The binder covered a mixed surface on a Sel1 repeat family protein from Nitrospinaceae. Part of that surface was helical, with hydrophobic side chains lying among small polar and charged ones, and beside it ran a loop containing several glycines and tyrosines.

Target sequence: MTEDSNGLEEEILELYREPVIGSGYGNTYGEQNLVALVEKYRSLSDEGMHFMSDLVTAYSTSTDLATSYISVGVLHAIGLNDQVEKAYDWAKTQDEAASITSHFDIGKSLSDHFIKNF

Starting binder, a 92-residue minibinder: SPDAAEARRLFRETVERMRPHFPDEHDFKEFAFSLGVLQTAGRLIKAGAPEVERVKRAFERLARDLRAIMEAVGATPEDLRVFEEFVEVLRR

Predicted complex (target, then binder):
């Protein structure tokens, strides 16, 4: 692990940690996190993109739904369809499969709506 | 729109009413997060997002799950009425 990778990981994790909840944030939850993560990804070198895609992929199979919901949205936005399908396959093995896949469906739709319009 | 403003008011009221039912702060935050995802789904359906029928099914599933959580933690009839009004505003 290089020093750049350690610093990059910390930057990426910070973009996950600041979800806006409550009256000050329109009708959309996770939108700012999704945008910031996709913009970060697209600013990176090829090596940084590879590192980030691996990290987001790892987070897409978490029962922490704030984390996995955003991660599936990011994977979809950056075109990693195989990894999105792997996240759904994982979700289908969980006791709460229907709940998890419902969140993923909404996250993908948020990504399609927001990214497609740019 | 008038429905968007009403949805924001009902979101806040549902959150405020349900806060005392969750002694664990983590559980409350997860409830509030999922309530926000429900609101997001409603907005996406009205915007005509691609694959809207899948989003509608996810919306209805999430609404059922949230209702069950509210009942399990002791939501009052008035708490549930506020939540159901929220769901209806998001749906219509």
């Amino acid at each position: 692990m290089t020093e750049d990778s350690n610093g990059l990981e910390e930057e990426i994790l910070e973009l996950y940690r600041e979800p806006v909840i409550g009256s000050g944030y329109g009708n959309t939850y996770g939108e700012q996190n999704l945008v910031a993560l996709v913009e970060k990804y697209r600013s990176l070198s090829d090596e940084g993109m590879h590192f980030m895609s691996d990290l987001v992929t790892a987070y897409s199979t978490s029962t922490d739904l704030a984390t996995s919901y955003i991660s599936v949205g990011v994977l979809h936005a950056i075109g990693l369809n195989d990894q999105v399908e792997k996240a759904y396959d994982w979700a289908k093995t969980q006791d709460e499969a229907a709940s998890i896949t419902s969140h993923f469906d909404i996250g993908k739709s948020l990504s399609d709506h927001f990214i497609k319009n740019f | 729109s008038p429905d968007a403003a009403e949805a924001r008011r009902l979101f806040r009221e549902t959150v405020e009413r349900m806060r005392p039912h969750f002694p664990d702060e983590h559980d409350f935050k997860e409830f509030a997060f999922s309530l926000g995802v429900l609101q997001t789904a409603g907005r996406l359906i009205k915007a005509g997002a691609p694959e809207v029928e899948r989003v509608k099914r996810a919306f209805e599933r999430l609404a059922r799950d949230l209702r069950a959580i509210m009942e399990a933690v002791g939501a009052t009839p008035e708490d549930l009425r506020v939540f159901e009004e929220f769901v209806e505003v998001l749906r219509r």

All structures and binding changes here were computed from predicted interfaces, and none was measured. The binder began with its second helix lying across the target's L65, A66, Y69 and the stretch from H103 to H113. Its third helix sat near the target's S102, D105 and I106, and its first reached the loop. Each variant carried one binder mutation and was compared with the running best, initially the starting design.

The first mutation was V to T at position 37, in the second helix, where the valine rested against the target's Y69, H103 and I106. The variant was predicted to underperform the running best and was dropped. The threonine kept H103 and I106 but lost Y69, and several contacts with the target's loop shifted. Threonine has nearly the shape of valine, with a hydroxyl replacing a methyl, so the likely cost was a polar group in a spot suited to hydrocarbon.

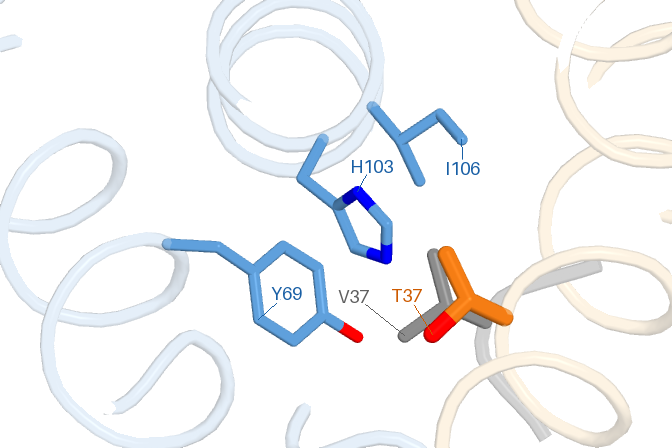
V to T at position 37 beside target Y69, H103 and I106, with the old side chain gray, the new one orange and the target's residues blue. Each close-up shows one of several predicted models, with close polar atoms joined by dashes; the text follows the consensus of the predictions, so the two can differ.

Next came L to I at position 62, in the third helix, where the leucine only grazed the target's H103 and I106. With this mutation, the modelled binder held the target more firmly, and it became the running best. The isoleucine settled against S102 and H103, and the binder's neighbouring R61 also met S102. Isoleucine branches closer to the backbone than leucine does, which probably put its bulk where this surface could use it.

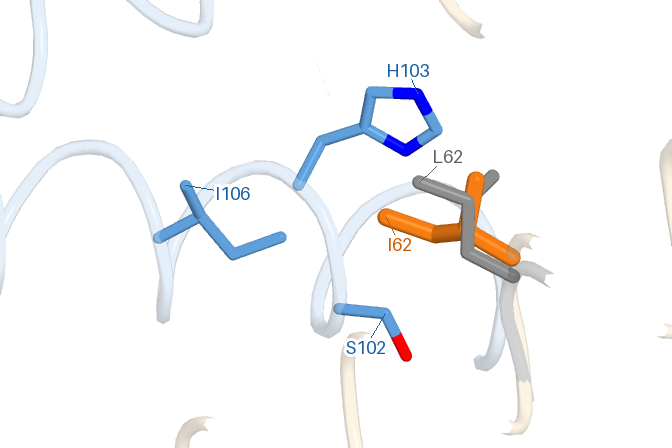
L to I at position 62, with target S102, H103 and I106.

S to A at position 34 changed a second-helix serine that hydrogen-bonded to the target's H103. The mutation was predicted to be detrimental to binding, and the serine stayed. The alanine made no lasting contact with the target, and new contacts elsewhere, with Y25 and D112, did not compensate. Since the two side chains differ only by a hydroxyl, the lost hydrogen bond was the likely cause.

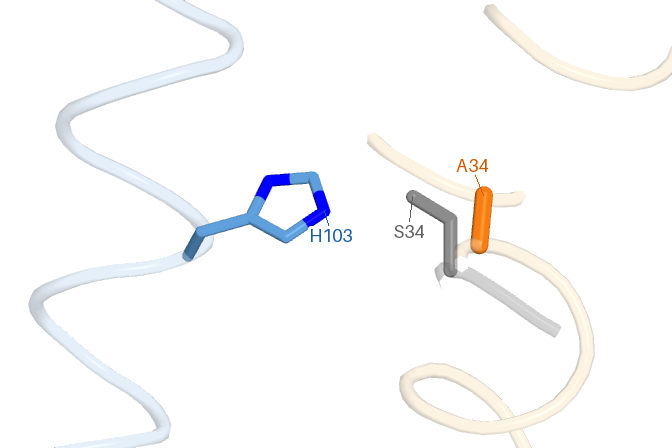
S to A at position 34, with target H103.

Q to N at position 39 shortened a second-helix glutamine that lay against N27 in the target's loop. Carrying it, the binder was expected to attach with about equal firmness, so the running best stood. The asparagine merely brushed T28, suggesting that the contact with N27 had been worth little.

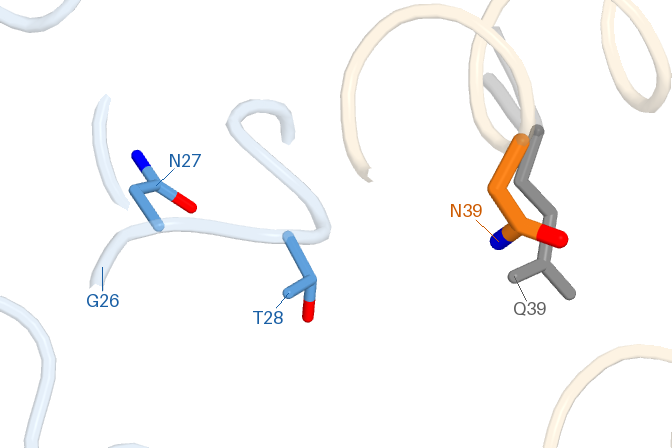
Q to N at position 39, with target G26, N27 and T28.

R to Q at position 61 replaced a third-helix arginine lying on the target's A98 and S102. With glutamine swapped in, the design ended up a stronger binder in the prediction and became the running best. The glutamine touched the same residues, so the contacts did not explain the gain. Possibly a shorter, neutral side chain suited these small, uncharged partners better.

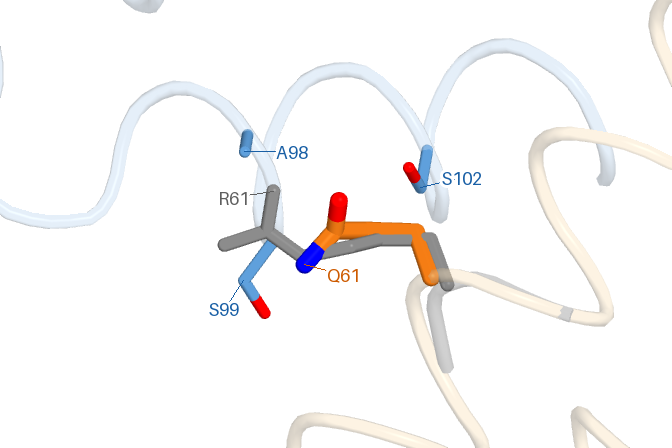
R to Q at position 61, with target A98, S99 and S102.

E to D at position 84 altered a fourth-helix residue with no stable target contact. The variant roughly matched the running best in predicted binding and was not kept. The aspartate preserved the charge and likewise stayed clear of the target.

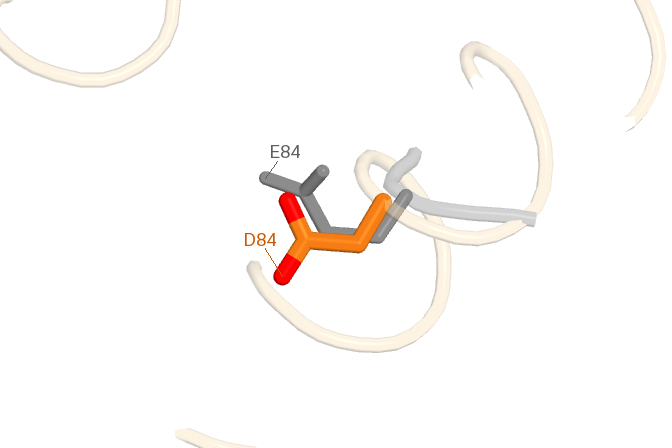
E to D at position 84, with no target residue close enough to be drawn.

I to L at position 62 restored the original residue, now alongside Q61, in place of the isoleucine that rested on the target's S102 and H103. The modelled binder held the target less firmly, so isoleucine remained. The leucine again only skimmed H103 and I106. Seeing the same preference with either R or Q at position 61 strengthened the inference that shape mattered here, since the two isomers are similarly hydrophobic.

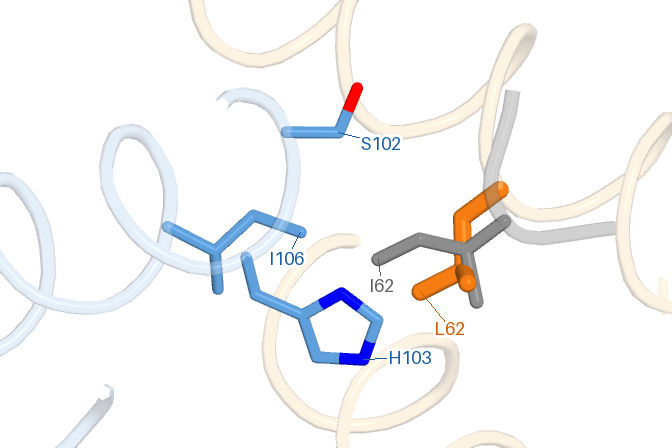
I to L at position 62, with target S102, H103 and I106.

F to M at position 33 exchanged a second-helix ring that sat on the target's L65, A66 and Y69. The mutation was computed to be about neutral for binding, and phenylalanine was retained. The methionine kept L65 and A66, lost Y69, and reached Y29 and H103. A flexible hydrophobic chain could apparently fill this patch about as well as an aromatic ring.

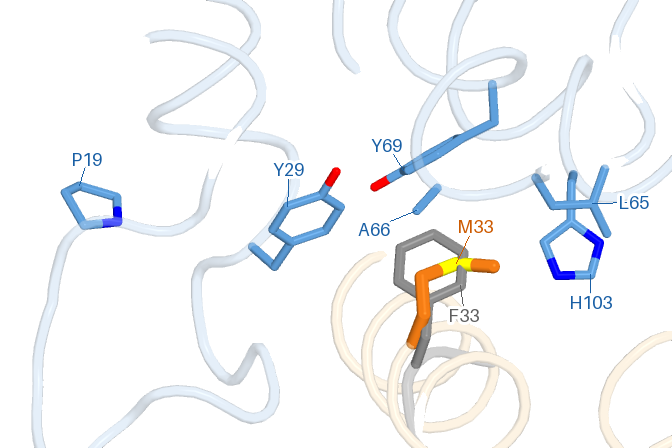
F to M at position 33, with target residues including Y29, L65, A66, Y69 and H103.

Q to N at position 39 was then tried on the updated running best, in which the glutamine had no consistent target contact. The binder was expected to attach about as firmly as before, and the mutation was left behind. This time the asparagine grazed the target's G24, so neither amide seemed to have a settled partner on the loop.

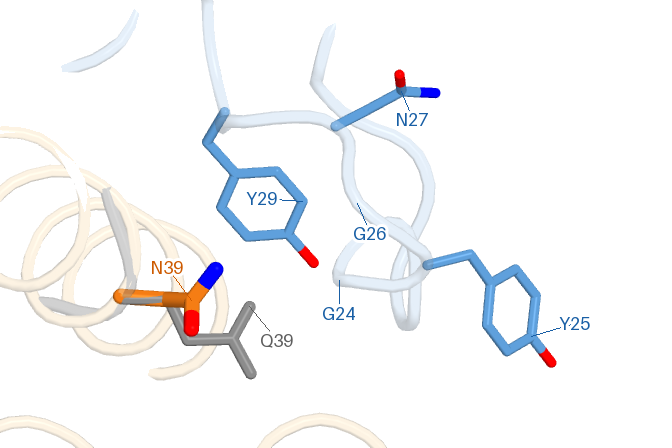
Q to N at position 39, with target G24, Y25, G26, N27 and Y29.

A to V at position 4 enlarged a first-helix residue that had no regular contact with the target. Swapping in valine left predicted binding much like that of the running best, which stayed in place. The valine found no partner either, and extra hydrophobic bulk generally helps an interface only when it has something to lie against.

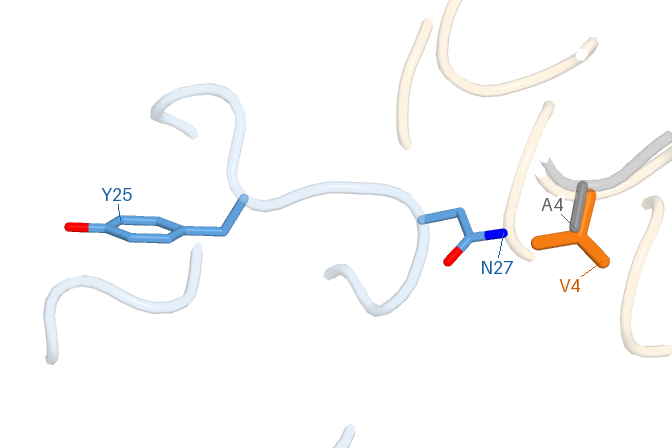
A to V at position 4, with target Y25 and N27.

K to L at position 29 removed a charge from the second helix, at a lysine with no sustained target contact in that model. The variant's computed standing was about level with the running best, and it was set aside. The leucine also failed to engage the target. A hydrogen bond appeared between the binder's Q39 and the target's N27, without evident benefit.

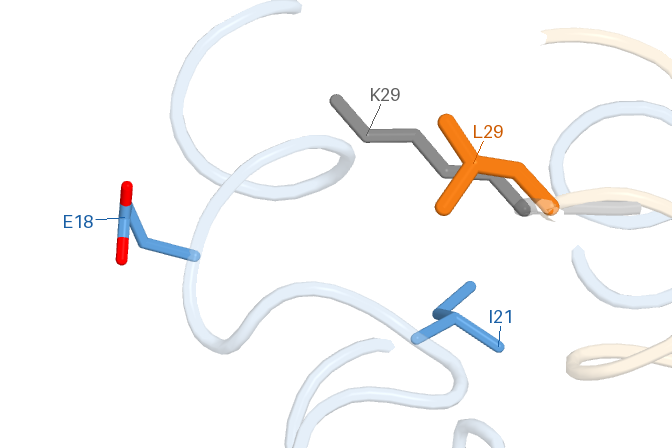
K to L at position 29, with target E18 and I21.

F to Y at position 11 added a hydroxyl to a first-helix ring that leaned on the target's Y29. The modelled binder held the target about as firmly, and the mutation was not adopted. The tyrosine made only glancing contact with G24 and Y25. The phenylalanine's own partners had varied between models, which suggested a loose fit against the loop.

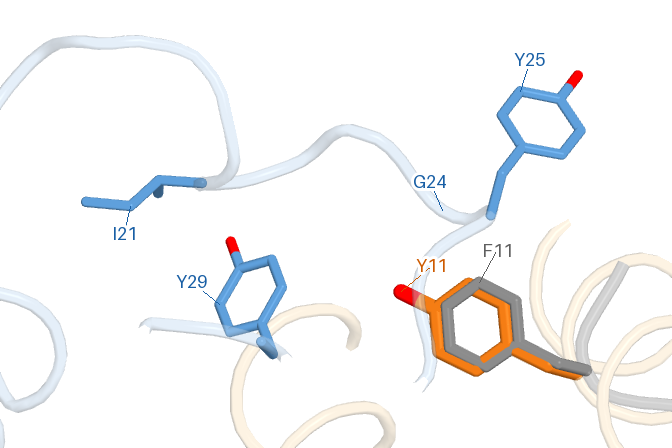
F to Y at position 11, with target I21, G24, Y25 and Y29.

Q to R at position 39 put a long, positive side chain in place of the glutamine, which still lacked a steady partner. It was predicted to be roughly neutral for binding and was not carried forward. The arginine just brushed the target's G24 and formed no salt bridge. Together with the asparagine variants, this implied that length and charge mattered little here.

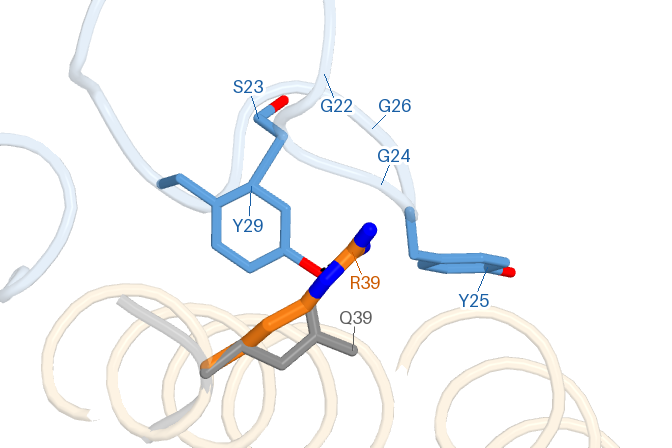
Q to R at position 39, with target G22, S23, G24, Y25, G26 and Y29.

R to H at position 43 replaced a second-helix arginine that formed a salt bridge with the target's E31. Carrying histidine, the binder was expected to attach with much the same firmness, so arginine stayed. The histidine gave up the bridge and lay against T28, while the binder's F33 gained contact with H103. Either the new contacts offset the loss or the bridge had contributed little.

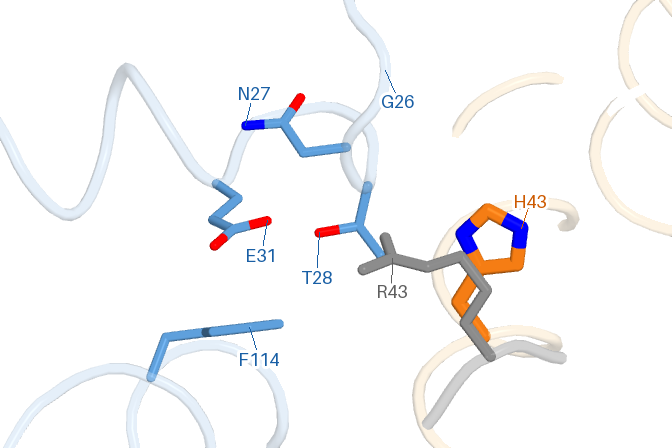
R to H at position 43, with target residues including N27, T28 and E31.

T to R at position 40 changed a second-helix threonine that hydrogen-bonded to the backbone of the target's Y29 and touched L110. Swapping in arginine gave a stronger predicted binder, which became the running best. The arginine kept both interactions, lay along G30 and formed a salt bridge with E31, while the binder's F33 picked up H103. Its length probably allowed it to add contact surface and a charge partner without sacrificing what threonine had provided.

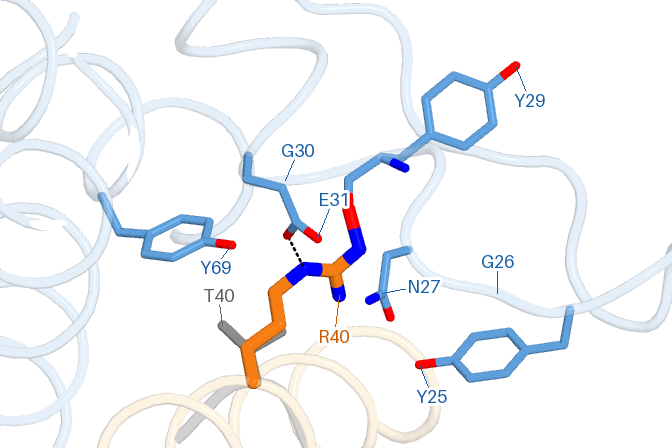
T to R at position 40, with target residues including Y29, G30 and E31.

K to N at position 29 shortened the lysine, which in the new running best rested on the target's I21. The variant was predicted to perform about as well and was not kept. The asparagine only skimmed I21 and G22. As with leucine earlier, the result suggested that little depended on this side chain.

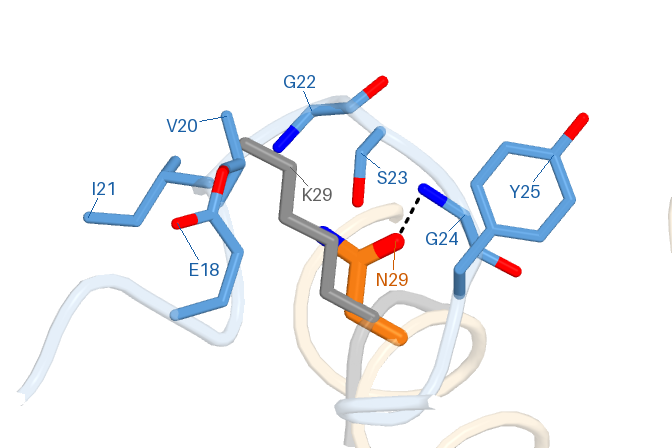
K to N at position 29, with target residues including E18, I21 and G22.

R to N at position 54 replaced a third-helix arginine that lay against the target's D105 and formed a salt bridge with it, while also sitting near the positive K108. The modelled binder held the target just about as firmly, and arginine was retained. The asparagine scarcely reached D105. Removing an attraction and a repulsion together may have left little net change.

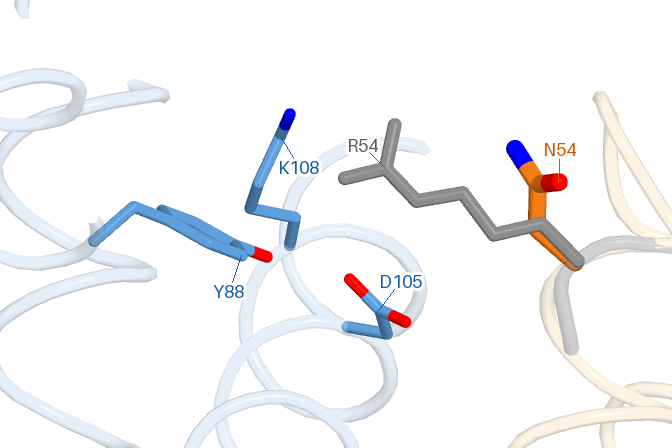
R to N at position 54, with target Y88, D105 and K108.

F to W at position 28 enlarged a second-helix ring that rested on the target's I21. The mutation was computed to be about neutral for binding, leaving the running best unchanged. The tryptophan also lay on I21 and gained no other partner, so the larger ring apparently had nothing more to cover.

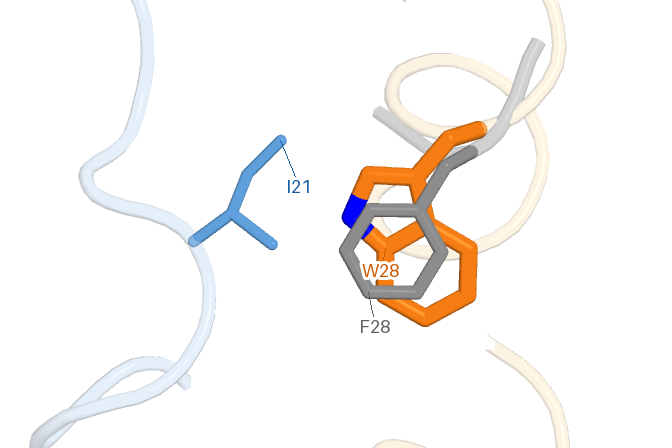
F to W at position 28, with target I21.

The best design overall carried L to I at position 62, R to Q at position 61 and T to R at position 40. It was predicted to bind far better than the starting design, and its interface was modelled with confidence.

Final binder: SPDAAEARRLFRETVERMRPHFPDEHDFKEFAFSLGVLQRAGRLIKAGAPEVERVKRAFEQIARDLRAIMEAVGATPEDLRVFEEFVEVLRR

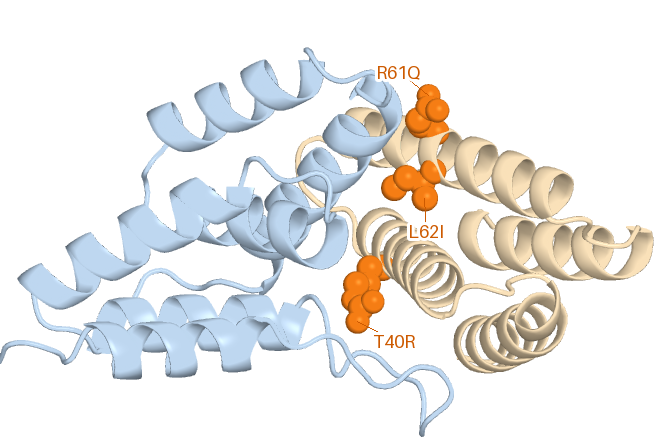
The whole final complex, with the target pale blue, the binder pale orange and the side chains that differ from the start as orange spheres.

The predictions favored a binder fitted closely around the target's H103. That meant a nonpolar valine at binder position 37 against Y69, H103 and I106, a serine at 34 to hydrogen-bond with H103, and isoleucine at 62 against S102 and H103. Position 33 accepted either phenylalanine or methionine over L65 and A66. On the flanks, they favored glutamine over arginine at 61, and an arginine at 40 that reached the target's Y29 backbone and E31. The binder's A41, L44, A58 and D65 also contacted the target's helices, but were never varied.

The choices to avoid, by these predictions, were a polar threonine at 37, loss of the hydroxyl at 34 and leucine at 62. The mutations tried at 11, 28, 29 and 39, along the target's loop, changed little, as did giving up the salt bridges at 43 and 54. A charge pair alone was therefore a poor guide, and the one the predictions rewarded came with close packing and a preserved backbone hydrogen bond.